Q: What surface does this 63-residue minibinder cover on its target, a putative redox protein?

Target: MYSDRHFIYADEPEDLGGTNEGMAPGALLLASLGTCTAITIRMYADRKEFNLEFIRIELAICKEKDMNEATVITRKIELTGELTGEQHDRLMQIADKCPIHKILSNPIKINNKA

Starting binder: PSELVLEVKVLSAEREGDVLRIRILVLAGRRWHLFDLEFRRDEDGEPVVTVTMDKDVPVERLQ

Predicted structure:
Amino acid sequence: MYSDRHFIYADEPEDLGGTNEGMAPGALLLASLGTCTAITIRMYADRKEFNLEFIRIELAICKEKDMNEATVITRKIELTGELTGEQHDRLMQIADKCPIHKILSNPIKINNKA
Amino acid sequence: PSELVLEVKVLSAEREGDVLRIRILVLAGRRWHLFDLEFRRDEDGEPVVTVTMDKDVPVERLQ
């Protein structure tokens, strides 16, 4: 049994009584990128035994729509812990390795299947 | 292949004014990761999402 039932939430924020603007599909895209980024950093830090305590990522879409081909997503990453400057810089580089980042920064082909 | 997020469980959801806060567990890399998600809008009405993750709890056998 698959627990994807919670994903229907994206279209209908009525259960939470919030504004629809808070749960726009773009916000869900940002959440996906943010969680993927954090997991990628966390797993690398654990593997290298860096003392990473806290990850906070703020994400937003810049919607200056003069150029229809490039959407800008800003991602501000805060890492807290007993990290040397070199370890911190390495973790910031690792953020780019997350699979969602790779998908979003490369051409995408979407095929419909039966 | 689906090497991204395999499963998500929502633990709580709370609305305070125009801010929506959701706590989730995400299964990835054979571990459950605990996240606090904050959904809000900036002054121009654009969505802003903050993702917070403390040091994760190794979930060896949590179902």

A: It covers a helical face, from target A27 to R42, and a loop carrying L16 and M23. The binder's fourth strand pairs backbone to backbone with target I55, I57 and L59. All structures and binding outcomes here are computed predictions, not measurements.

Q: The first trial is E46N/M53L, on strand 4. Binder E46 touches target K63, and M53 lies against target A38, R42 and I55. Does the variant gain or lose affinity?

A: Neither; predicted affinity is conserved. N46 only grazes target I61 and C62, while L53 keeps methionine's contacts, suggesting that either hydrophobic side chain fits. The parent sequence, meaning the best design so far, stays unchanged.

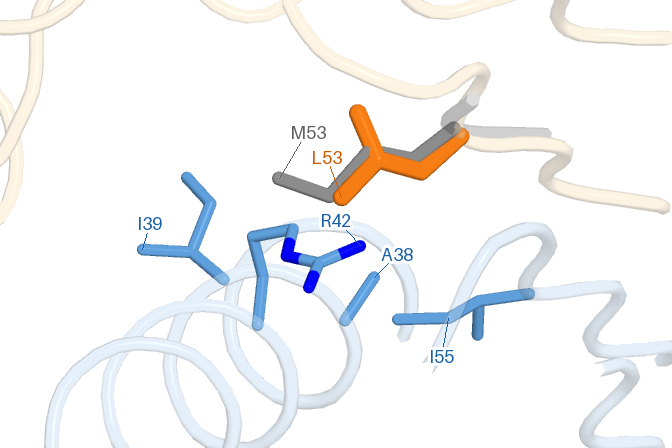
M53L beside target A38, I39, R42 and I55, with the old side chain gray, the new one orange and target residues blue. Dashes in these pictures mark polar contacts in a single prediction; a bond that most other predictions lack is treated as absent in the text.

Q: Binder H33, on strand 3, touches target I39, and T50, on strand 4, touches target R56. True or false: H33Y/T50I would boost affinity.

A: True, predicted affinity goes up, and this becomes the parent sequence. Y33 adds target R42 to its contacts, and I50 adds target E58. Both larger side chains probably bury more surface, though their contributions cannot be separated.

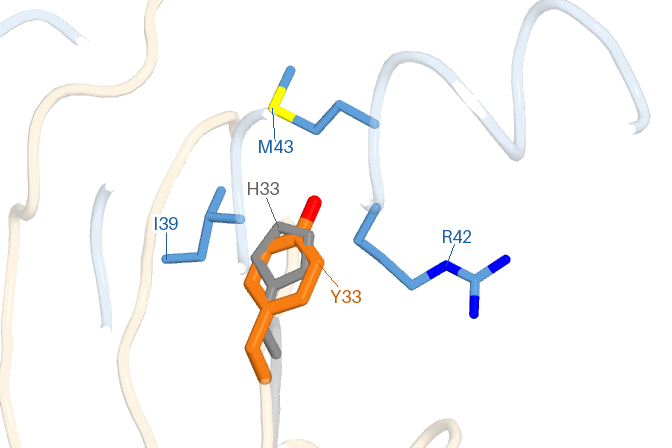
H33Y with target I39, R42 and M43.

Q: Binder R15, on strand 1, forms a salt bridge with target E21, and L20, on strand 2, meets target M23. Would you expect R15V/L20F to loosen the hold?

A: No, the modelled hold is about the same, so neither mutation is kept. V15 loses the bridge, while F20 still meets target M23. The bridge may be worth little, as is common near solvent.

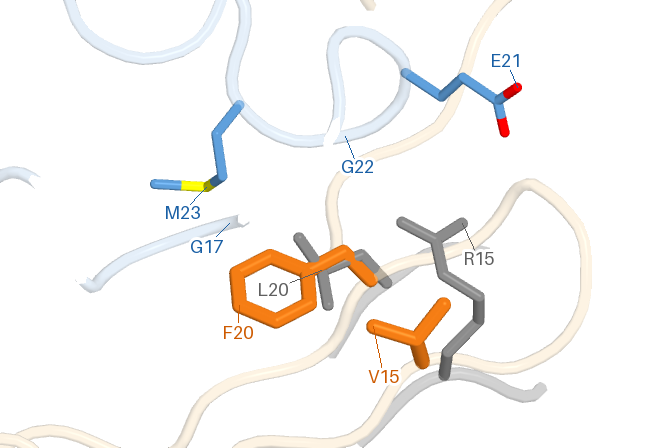
R15V/L20F with target G17, E21, G22 and M23.

Q: Binder loop residue E3 touches target T40 and P99, and F39, on strand 3, covers target M23, A27 and A31. I50 meets target R56 and E58, while D54 brushes target F54. True or false: E3D/F39Y/I50E/D54S would outperform the parent sequence.

A: False, it is predicted to underperform. E50 bridges to target R56 but leaves E58, Y39 loses target A31, and D3 and S54 make no lasting contact. The lost packing may outweigh the new charge pairing.

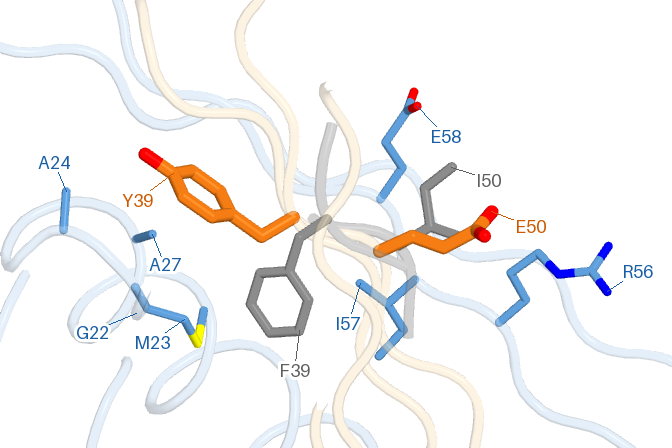
F39Y/I50E with target residues including M23, A27, R56 and E58.

Q: Binder V8, on strand 1, grazes target D11, and L20 rests on target M23. Would V8M/L20I outcompete the parent sequence?

A: Plausibly not; they are predicted to be evenly matched. M8 has no stable partner, and I20 only brushes target L16 and M23, so close packing here seems dispensable.

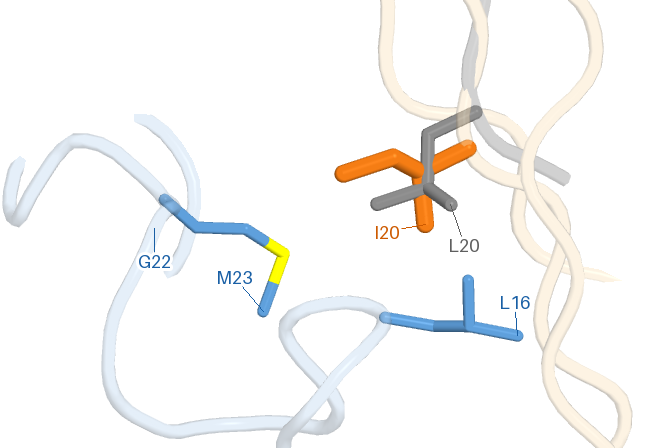
L20I with target L16, G22 and M23.

Q: Binder V26, on strand 2, grazes target I39, and F35, on strand 3, covers target T35, A38 and I39. E46 bridges to target K63, and loop residue K55 touches target E53. Does V26F/F35G/E46I/K55L gain or lose affinity?

A: It loses predicted affinity, and the binder shifts position. F26 reaches target T35 and I39 and L55 keeps target E53, but G35 loses contact and I46 cannot form the bridge. Glycine may weaken the strand, or the bulky F26 may displace the sheet.

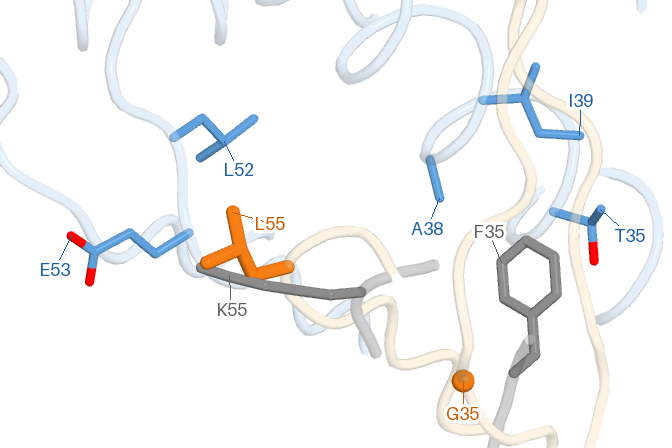
F35G/K55L with target T35, A38, I39, L52 and E53.

Q: Binder E3 touches target T40 and P99, R15 and E46 bridge to target E21 and K63, and T52, on strand 4, meets target F54 and R56. True or false: E3F/R15Q/E46N/T52E would boost affinity.

A: True, computed affinity rises, and all four mutations enter the parent sequence. F3 spreads over target C36, I39, T40, M43 and P99, a largely nonpolar patch suited to an aromatic ring. E52 gains a salt bridge with target R56. These contacts plausibly outweigh the two bridges lost, though no mutation is tested alone.

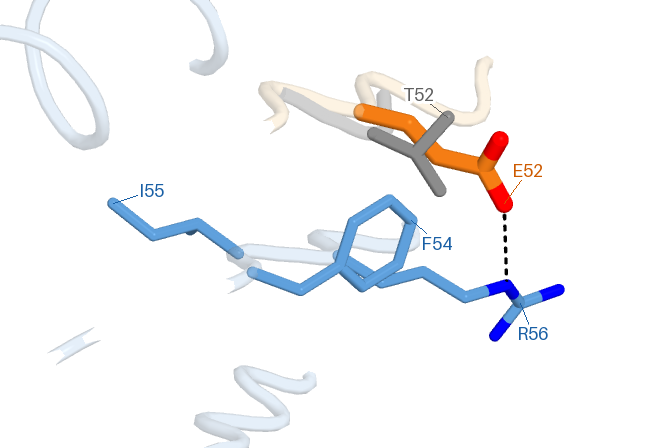
T52E with target F54, I55 and R56.

Q: Binder P47, on strand 4, sits against target A27 and I61, and M53 now touches target A38, I39, R42 and I55. Would P47E/M53L loosen the hold?

A: No, the predicted hold is essentially unchanged. E47 keeps the backbone pairing with target I61 and hydrogen-bonds to the backbone of A27, perhaps making up for proline's packing. L53 gives up only target I39.

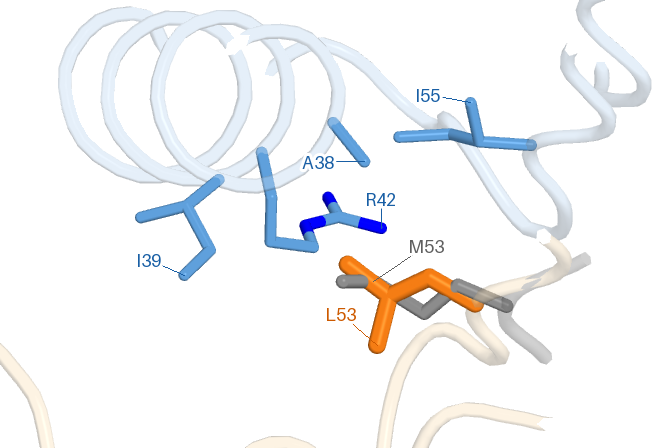
M53L with target A38, I39, R42 and I55.

Q: D18E/M53L combines that same methionine replacement with a mutation at binder D18, a loop residue with no regular target contact. True or false: it would outperform the parent sequence.

A: False, the two tie in the predictions. E18 stays off the interface, and leucine again appears an adequate substitute despite missing target I39.

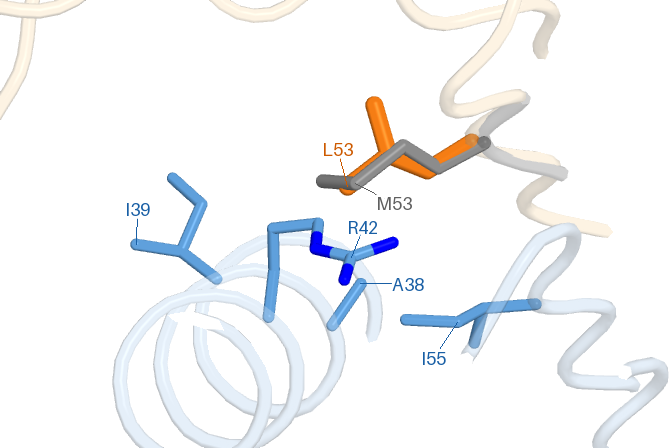
M53L among target A38, I39, R42 and I55.

Q: Binder V10 and A13, on strand 1, touch target L16. L37, on strand 3, grazes target T35, and E52 bridges to target R56. Would V10I/A13K/L37K/E52D outcompete the parent sequence?

A: No, it is expected to lose. D52 keeps the bridge and K37 hydrogen-bonds to target T35, but I10 only skims target L16 and K13 leaves it. Thinner packing and the cost of partly burying a lysine are both possible causes.

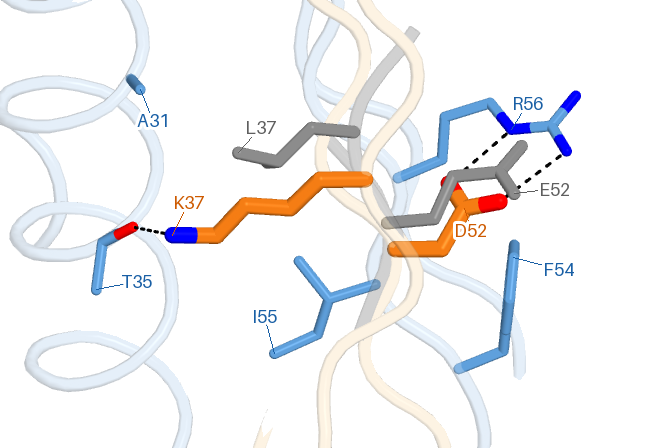
L37K/E52D with target A31, T35, F54, I55 and R56.

Q: Binder loop residue E43 has no stable target partner, while P47 meets target A27 and I61. Does E43A/P47E gain or lose affinity?

A: Neither; modelled affinity is conserved. A43 stays clear, and E47 again bonds to the backbone of target A27, this time without the pairing to I61. This end of the strand seems tolerant.

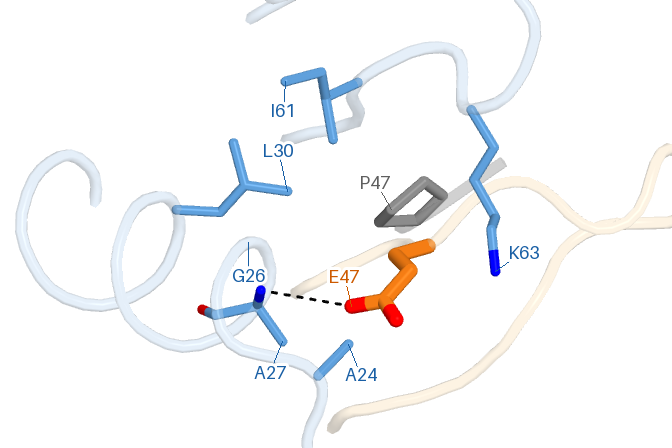
P47E with target residues including A27, L30 and I61.

Q: On strand 4, binder V49 touches target A27, L30 and A31, and V51 touches target G34 and T35. F39 covers target M23, A27 and A31, while L11, on strand 1, is off the interface. True or false: L11Y/F39L/V49F/V51Q would boost affinity.

A: False; predicted affinity falls sharply. Y11 stays clear, L39 retains only target A27, F49 reaches target M23, and Q51 hydrogen-bonds to target T35. The binder shifts, probably because larger side chains fit poorly where its strand runs close to the helix.

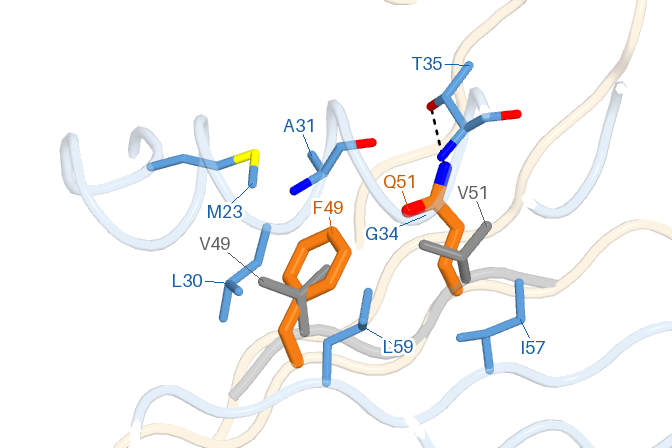
V49F/V51Q with target residues including M23, L30, A31, G34 and T35.

Q: Binder V10 touches target L16, and V48, on strand 4, skims target E58, L59 and A60. Would you expect V10M/V48R to loosen the hold?

A: No, the computed hold stays level. R48 forms a salt bridge with target E58, while M10 leaves target L16 and just reaches A10. The effects may cancel, or both may be small.

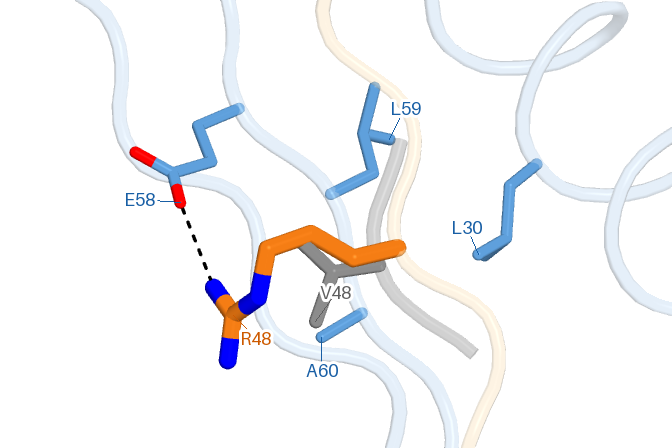
V48R with target L30, E58, L59 and A60.

Q: On strand 3, binder L34 has no lasting contact, and F35 covers target T35, A38 and I39. True or false: L34R/F35A would outperform the parent sequence.

A: False, a tie is predicted. Neither new residue engages the target, and the contacts do not explain why losing the ring costs so little. That cautions against blaming the missing ring for the earlier result with F35G.

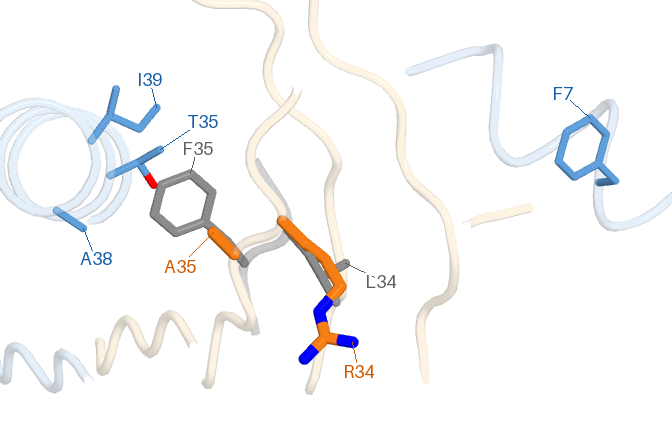
L34R/F35A with target F7, T35, A38 and I39.

Q: Binder A13 touches target L16, and L25, on strand 2, lies outside the interface. Would A13I/L25W outcompete the parent sequence?

A: Plausibly not; they look evenly matched in the predictions. Neither I13 nor W25 holds a target contact, suggesting that alanine's contribution is minor.

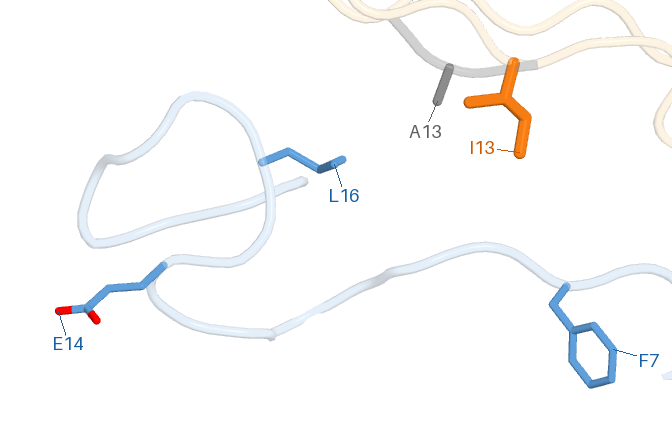
A13I with target F7, E14 and L16.

Q: Binder Y33 lies against target I39, R42 and M43, while F39, V49 and V51 cover target M23 and the helix from A27 to T35. Does Y33R/F39W/V49A/V51L gain or lose affinity?

A: It loses a great deal of predicted affinity. R33 keeps only target I39, W39 loses target M23, and A49 loses target A27 and A31, although L51 picks up A31. Backbone pairing at 49 and 51 survives, so poorer side-chain fit is the likely cause.

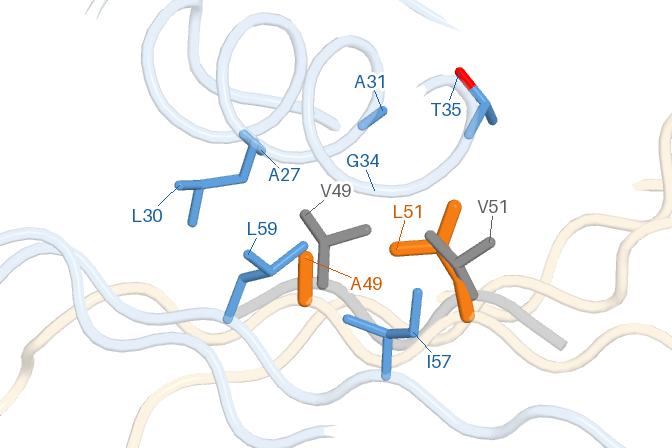
V49A/V51L with target residues including A27, L30, A31, G34 and T35.

Q: Neither binder L34 nor loop residue L62 keeps contact with the target. Would L34Q/L62P loosen the hold?

A: No, the predicted hold is much the same, presumably because both new residues also stay off the interface.

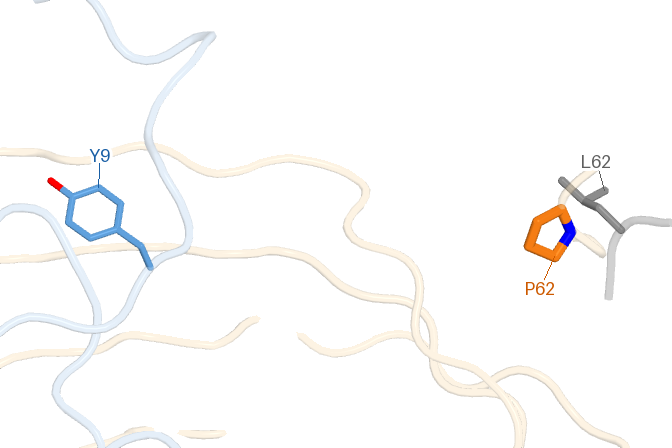
L62P with target Y9.

Q: Which design comes out best overall?

A: The one carrying E3F/R15Q/H33Y/E46N/T50I/T52E. It is predicted to bind far better than the start, with a confidently modelled interface.

Its sequence: PSFLVLEVKVLSAEQEGDVLRIRILVLAGRRWYLFDLEFRRDEDGNPVVIVEMDKDVPVERLQ

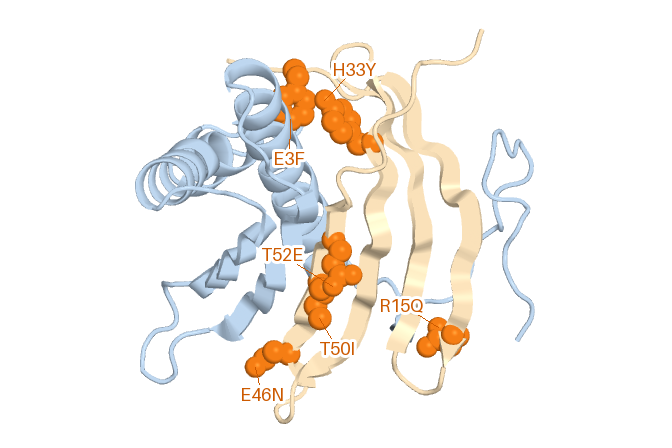
The final complex, with the target pale blue, the binder pale orange and side chains that differ from the start as orange spheres.

Q: What does this target want from a binder?

A: The predictions favor a strand paired along target I55 to I61, with binder V49, V51 and F39 fitted against the helix. They also favor aromatics at binder 3 and 33 around target I39 and M43, with isoleucine at 50 and glutamate at 52 beside target R56, although these gains come in groups. Binder 53 accepts methionine or leucine, and outlying salt bridges seem optional.

The predictions argue against glycine at binder 35, lysine at 37 and, above all, resizing 39, 49 and 51. None of those mutations is isolated, but both of the largest predicted losses alter that trio, so keep the phenylalanine and the two compact valines.